# Editing a minibinder against dUTP diphosphatase

The target is dUTP diphosphatase, an enzyme that hydrolyses dUTP and so helps keep uracil out of DNA. Its binding site here combines a short helical stretch, parts of strands, and loops, offering both nonpolar side chains and polar backbone groups.

Target sequence: MRKFEVVKAYLDKGINLPKRATKHSAGYDIECAERVEIKPGEIVKIPTGLKVSMPHDEALFVYPRSSLGIKKGLVTSNAVGVVDSDYYNNQDNEGHLMIPLLNFSKDVVVIEKGERVAQGIFHKFYLTDDDLASDNQRTGGFGSSGK

Starting binder, a helical protein of 78 residues: GRRRLRRRVRRVVRRVVDDPDATTETALEALREIERLLRRVLRRGGSEDDERLALFAMEILADAAVEHMAAVERAAAR

The two are predicted to dock like this:
Amino acid sequence: MRKFEVVKAYLDKGINLPKRATKHSAGYDIECAERVEIKPGEIVKIPTGLKVSMPHDEALFVYPRSSLGIKKGLVTSNAVGVVDSDYYNNQDNEGHLMIPLLNFSKDVVVIEKGERVAQGIFHKFYLTDDDLASDNQRTGGFGSSGK
Amino acid sequence: GRRRLRRRVRRVVRRVVDDPDATTETALEALREIERLLRRVLRRGGSEDDERLALFAMEILADAAVEHMAAVERAAAR
Repeated sequence: MRKFEVVKAYLDKGINLPKRATKHSAGYDIECAERVEIKPGEIVKIPTGLKVSMPHDEALFVYPRSSLGIKKGLVTSNAVGVVDSDYYNNQDNEGHLMIPLLNFSKDVVVIEKGERVAQGIFHKFYLTDDDLASDNQRTGGFGSSGK
Repeated sequence: GRRRLRRRVRRVVRRVVDDPDATTETALEALREIERLLRRVLRRGGSEDDERLALFAMEILADAAVEHMAAVERAAAR
């Protein structure tokens, strides 16, 4: 069960849900939600207006477009973004997907609404045999006796 | 070709990563140098591997720039 949705703040902003570029593309094209200006040396989180739900054994890997670096002097500050299933509808930002971009050029760079900024690909992942997060939840009674 | 590009890209990255005195501006200049190399390679019919190498180097340098910006902010807040 994988679904892209529009976050509340962008419901009236004409956000396009991601589409694959061709019938055999693995990734979903993700667009910039509003016009953004990025000053030289500045890092800006590009809003997409989107959130995503997925099975708990999957993550969305967000790959910035290489043409941003070549054509606009932009580069992601975090390489590939990994979006966990727990990010969806979190209390801080509703799971709003944002793509951090650094302007390494000497000019102001503009990204227009609707401009494709990244591609998202769903990946299945696996846990190690000694996954501590699972152990912590199983021992939720730590200090339950107060000792 | 590819060996010379790889050696050049490595040298540019090391100038930032291996230098304890590197600054945010040092990293930004390195990013611009890698972008110029990439443009030259693409104009001359460079390979997809060359493009991936340059983009990967740019990501490493971007991380370095961000880390330095955070360090400067911490020092200024003191």

The binder's second helix lies against target I70, L102, F104 and K106, while its third reaches target I43, S66, V75, S77, A79 and F104. Nothing here is measured at the bench: structures and outcomes alike are computed. Each design edits the best one so far, called the incumbent.

## Design 1: L42E

Would you expect L42E to loosen this binder's hold on the target?

Prediction: No, it tightens it, and E42 is carried forward.

Leucine and glutamate both rest against target I70 from this position in helix 2, so the contacts do not explain the gain. Perhaps glutamate's methylene groups supply enough packing while its charged tip faces water.

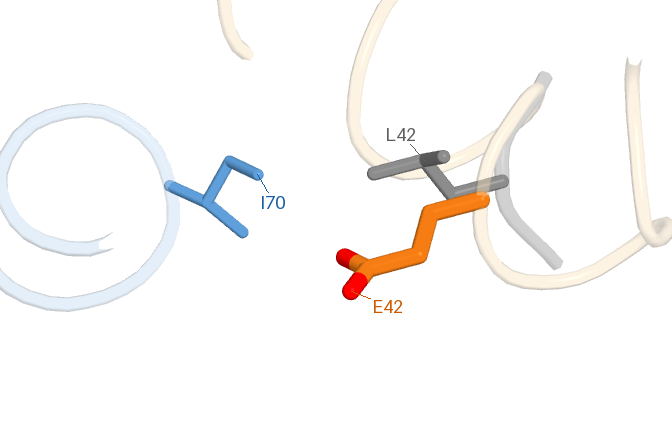
Binder L42E beside target I70, with the old side chain gray, the new one orange and the target blue. Here and below, any dashes link polar atoms that lie close in one sampled model; the discussion ignores those that don't recur across predictions.

## Design 2: E35Q

Is the E35Q variant an improvement over the incumbent for binding the target?

Prediction: Yes, a large improvement, and it becomes the incumbent.

In helix 2, E35 leans on target F104. Glutamine keeps that contact, adds packing against target I70 and hydrogen-bonds to the backbone of G69 and I70. Its amide can donate hydrogen bonds to carbonyls, which a carboxylate cannot, and that probably explains the gain. Binder L31 also reaches target V75, and binder R39 bonds to the backbone of target K71.

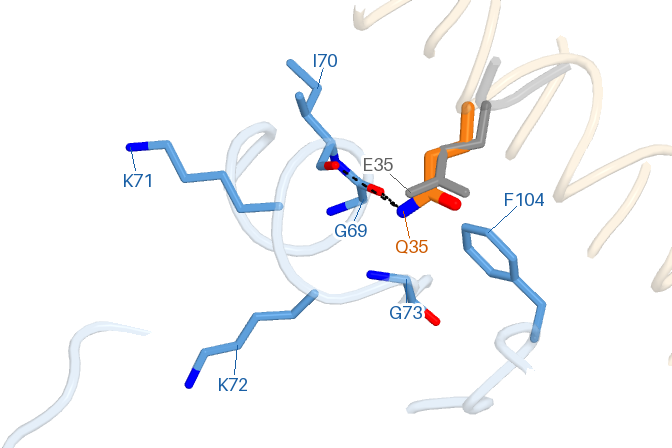
Binder E35Q with target G69 through G73 and F104.

## Design 3: E51L

Relative to the incumbent, would E51L be expected to raise or lower binding?

Prediction: Lower it sharply, most likely, so E51 stays.

This helix 3 glutamate only grazes target I70, and leucine makes no lasting target contact. So small a change in contacts does not account for so large a loss.

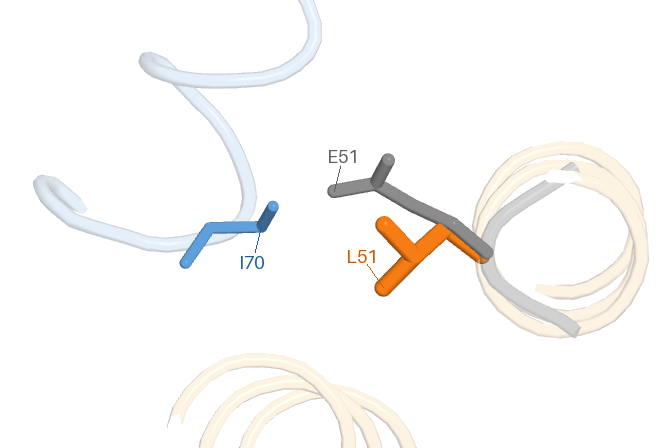
Binder E51L near target I70.

## Design 4: L31A and R39V

Are L31A and R39V together likely to make the binder stickier toward the target?

Prediction: No, likely far less sticky. Neither is kept.

Both sit in helix 2. Alanine retains leucine's contact with target F104 but loses V75. Valine gives up arginine's hydrogen bonds to the backbone of target I70 and K71, merely brushing I70. Helix 3 gains some contacts and loses others. Shorter reach is a plausible cause, though the blame cannot be divided between the edits.

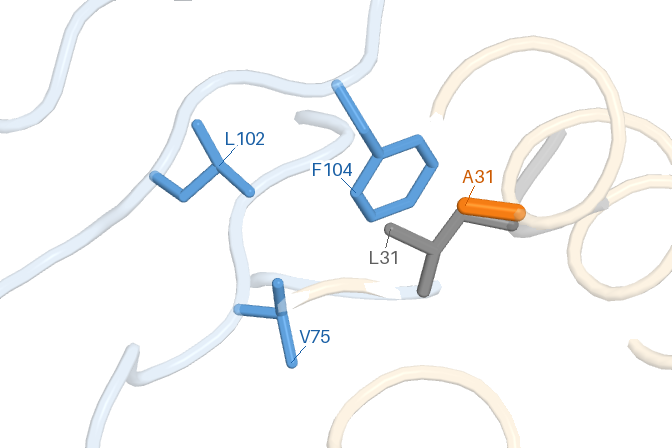
Binder L31A with target V75, L102 and F104.

## Design 5: L31M

Would you expect L31M to loosen the binder's hold?

Prediction: No, the hold is about the same, and the incumbent stands.

Leucine touches target V75 and F104, whereas methionine touches L102 and F104. Exchanging one nonpolar neighbour for another appears to be an even trade.

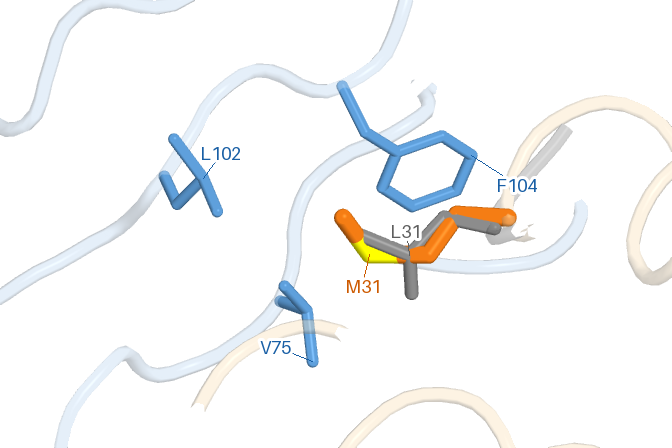
Binder L31M with target V75, L102 and F104.

## Design 6: F56D

Does F56D improve on the incumbent for binding the target?

Prediction: Yes, it is an improvement, and D56 is adopted.

Neither residue at this helix 3 position steadily touches the target, and binder L31 loses its contact with target V75. The contacts leave the gain unexplained, although aspartate may suit a water-facing position better than an aromatic ring does.

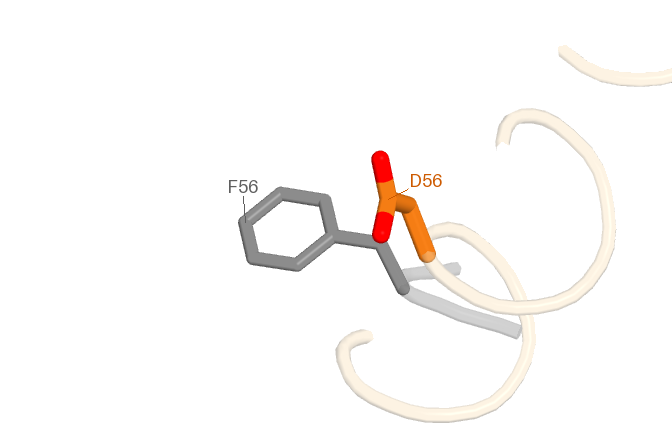
Binder F56D, with no target residue close enough to draw.

## Design 7: D19N and L31M

Should D19N with L31M raise or lower binding relative to the incumbent?

Prediction: Neither; binding likely stays about level, and both edits are set aside.

Binder position 19, in a loop, has no stable target contact either way. L31 now touches only target F104, and methionine adds V75 and L102, while binder M58 loses target G69. A broader nonpolar contact need not bring a predicted gain.

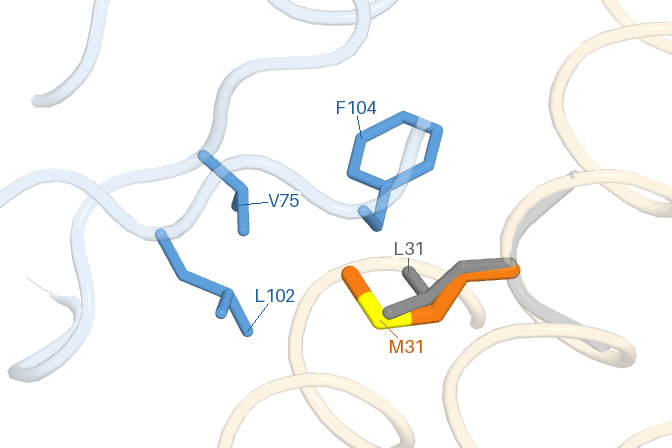
Binder L31M beside target V75, L102 and F104.

## Design 8: E73A

Is E73A likely to make the binder stickier?

Prediction: No, likely little changed, so E73 remains.

Neither glutamate nor alanine engages the target from this part of helix 3, which may be why removing the charge matters so little.

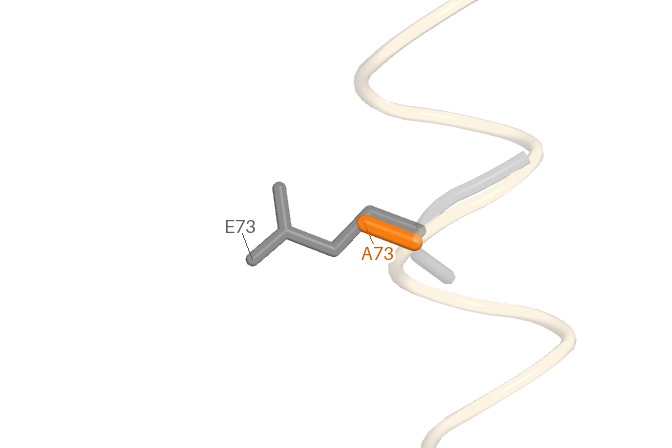
Binder E73A, with no target residue near enough to show.

## Design 9: R32N

Would you expect R32N to loosen the binder's grip?

Prediction: Yes, it loosens, and R32 is retained.

From helix 2, arginine hydrogen-bonds to the backbone of target F104 and lies against F104 and K106. Asparagine preserves the F104 interactions but loses K106. Although the edit removes a positive charge near that lysine, the long side chain's packing seems to be worth more than any relief from repulsion.

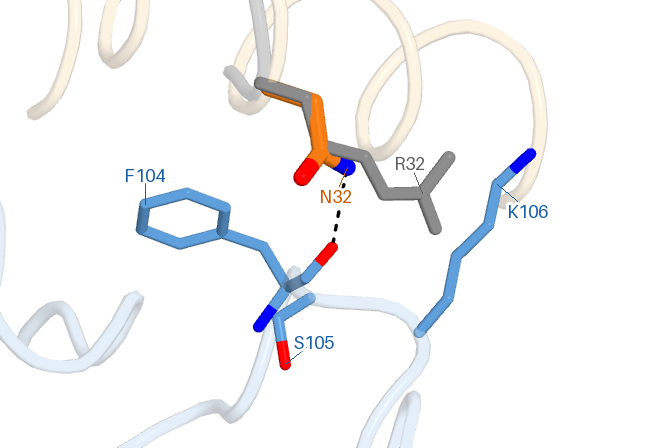
Binder R32N with target F104, S105 and K106.

## Design 10: V12I and L31M

Is the variant carrying V12I and L31M an improvement over the incumbent?

Prediction: No, it is on par, and neither edit goes forward.

Binder position 12, in helix 1, makes no persistent target contact before or after. M31 again extends leucine's contact with target F104 to V75 and L102, and binder M58 again loses target G69. Leucine and methionine look interchangeable at position 31.

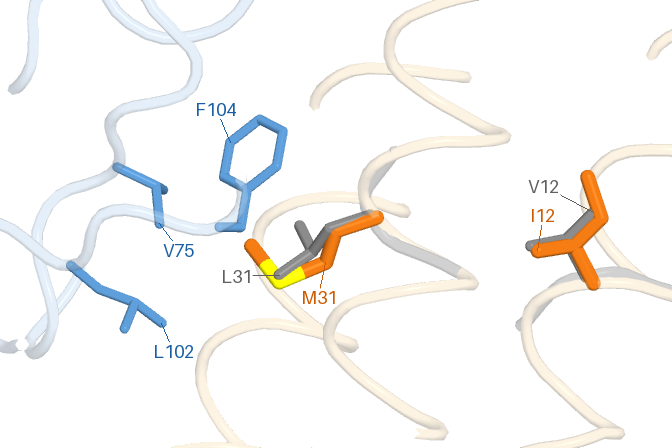
Binder L31M and V12I, with target V75, L102 and F104.

## Design 11: V41I and E59Q

Would V41I with E59Q be expected to raise or lower binding?

Prediction: Raise it, most likely, and both join the incumbent.

Position 41 in helix 2 has no regular target contact as either residue. In helix 3, the incumbent's E59 has none either, but glutamine hydrogen-bonds to the backbone of target T76 and rests on A79. Binder M58 also gains target V75. Another amide meeting backbone is an appealing explanation, but neither edit is tested alone.

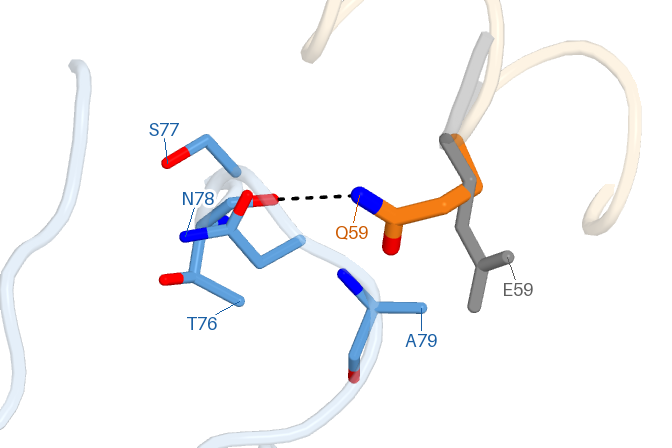
Binder E59Q with target T76, S77, N78 and A79.

## Design 12: L38R and Q59A

Are L38R and Q59A likely to make the binder stickier?

Prediction: No, likely much less sticky. Both are dropped.

Arginine at 38, in helix 2, still touches target I70, as leucine does, while alanine at 59 loses target T76 and A79. Binder Q35 loses its bond to target G69 and its packing on I70, and binder R39 its bond to I70. A bulky charged residue may disturb these neighbours, but its effect cannot be separated from that of removing the amide.

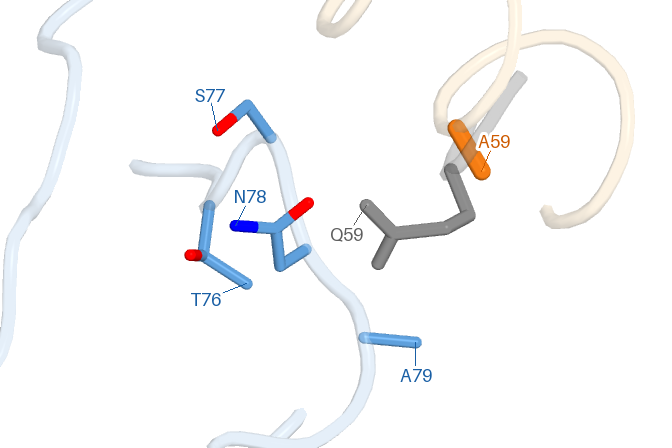
Binder Q59A with target T76, S77, N78 and A79.

## Design 13: R32H

Would you expect R32H to weaken the hold on the target?

Prediction: Yes, it weakens greatly, so arginine stays.

Histidine scarcely meets target F104, giving up arginine's backbone bond there and its contact with K106. Binder D63 also loses a bond to the backbone of target N78. The rigid ring may be unable to place a donor where arginine and asparagine can, which would fit asparagine's milder penalty.

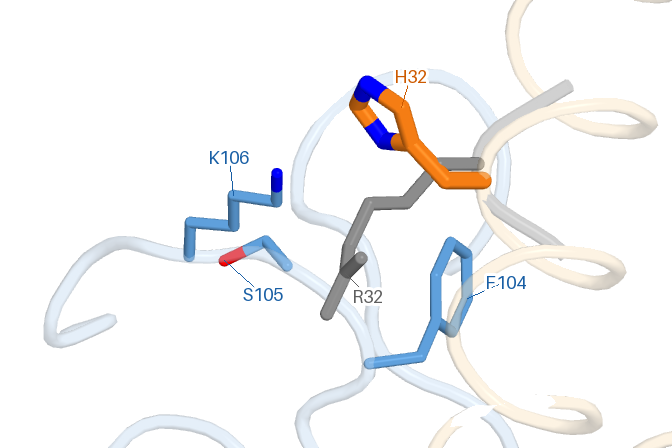
Binder R32H with target F104, S105 and K106.

## Design 14: A62H

Is A62H an improvement over the incumbent for binding?

Prediction: No, it is a step backward, and A62 remains.

This helix 3 alanine sits against target V75. Histidine additionally reaches T76, S77 and L102, bonding to the backbone of T76 and S77. However, binder D63 loses its bond to target N78, and binder V66 loses target I43 and S77. The larger side chain may prop the rest of the helix away.

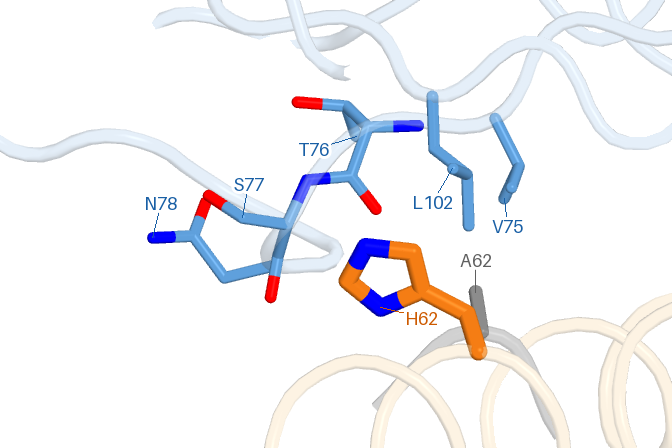
Binder A62H with target V75 through N78 and L102.

## Design 15: M58N

Relative to the incumbent, would M58N raise or lower binding?

Prediction: Lower it substantially, most likely. M58 is kept.

From helix 3, methionine spans target G69, V75 and F104. Asparagine only skims V75 and F104, and binder D63 loses its bond to target N78. A short polar side chain probably leaves this nonpolar patch poorly covered.

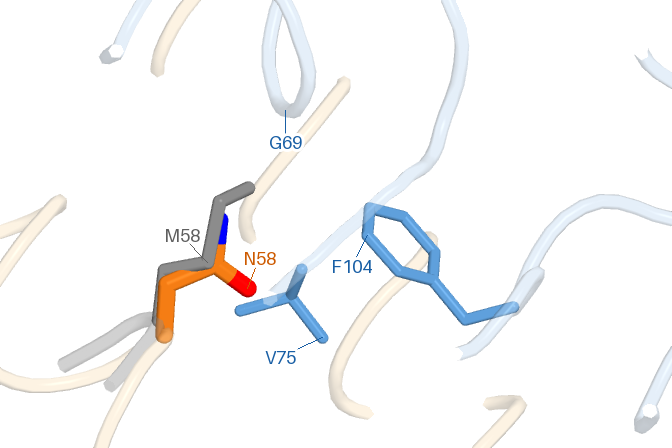
Binder M58N with target G69, V75 and F104.

## Design 16: Q35M and E51D

Is Q35M with E51D likely to make the binder stickier?

Prediction: No, likely far less sticky, and the incumbent stands.

Methionine keeps target F104 but loses glutamine's packing on I70 and its bonds to the G69 and I70 backbone. Aspartate loses E51's faint touch on target I70, and binder M58, D63 and V66 also shed contacts. The missing amide is a natural suspect, yet E51L alone is also costly, so either edit could contribute.

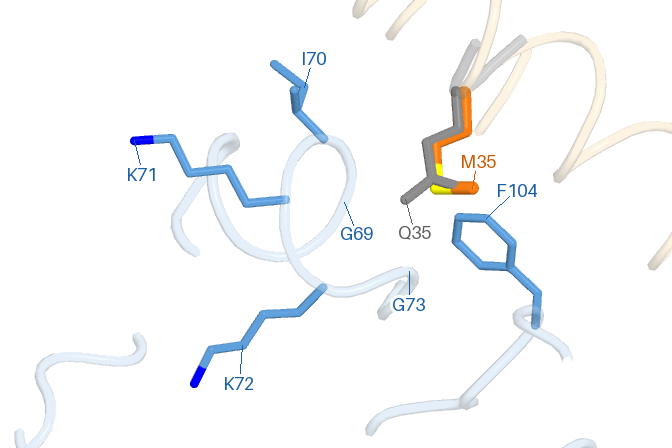
Binder Q35M with target G69 through G73 and F104.

## What this target wants

The best design carries E35Q, V41I, L42E, F56D and E59Q. It is predicted to bind far better than the start, and its interface is modelled with confidence.

Final sequence: GRRRLRRRVRRVVRRVVDDPDATTETALEALREIQRLLRRIERRGGSEDDERLALDAMQILADAAVEHMAAVERAAAR

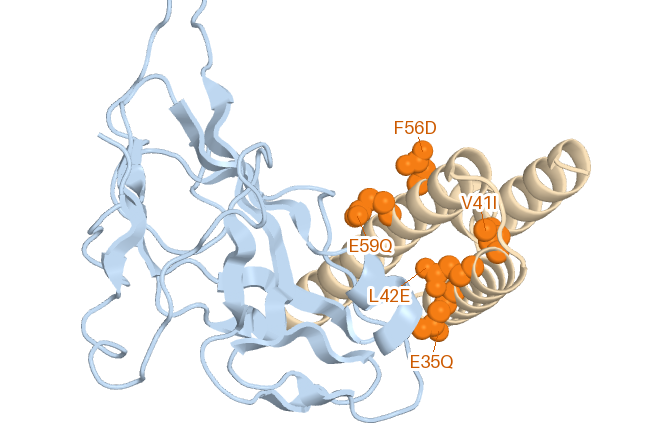
The final complex, with the target pale blue, the binder pale orange and side chains that differ from the start as orange spheres.

The predictions favor hydrogen-bond donors that reach the target's backbone. The clearest cases are binder Q35 at target G69 and I70, and binder R32 at target F104. Binder R39, at target I70 and K71, and binder Q59, at target T76, fit the pattern, though their evidence comes from paired edits.

They also favor nonpolar cover for target I70, V75, L102 and F104: a long methionine at binder position 58, leucine or methionine at 31, a small alanine at 62 and possibly leucine at 38. Binder L28, L55, D63, V66 and M69 complete the interface but are untested. Acidic residues are preferred over the nonpolar alternatives tried at binder positions 42, 51 and 56, for reasons the contacts do not reveal.

The predictions argue against shortening binder R32, placing a short polar residue at 58, or crowding position 62, even with a side chain that makes new contacts of its own.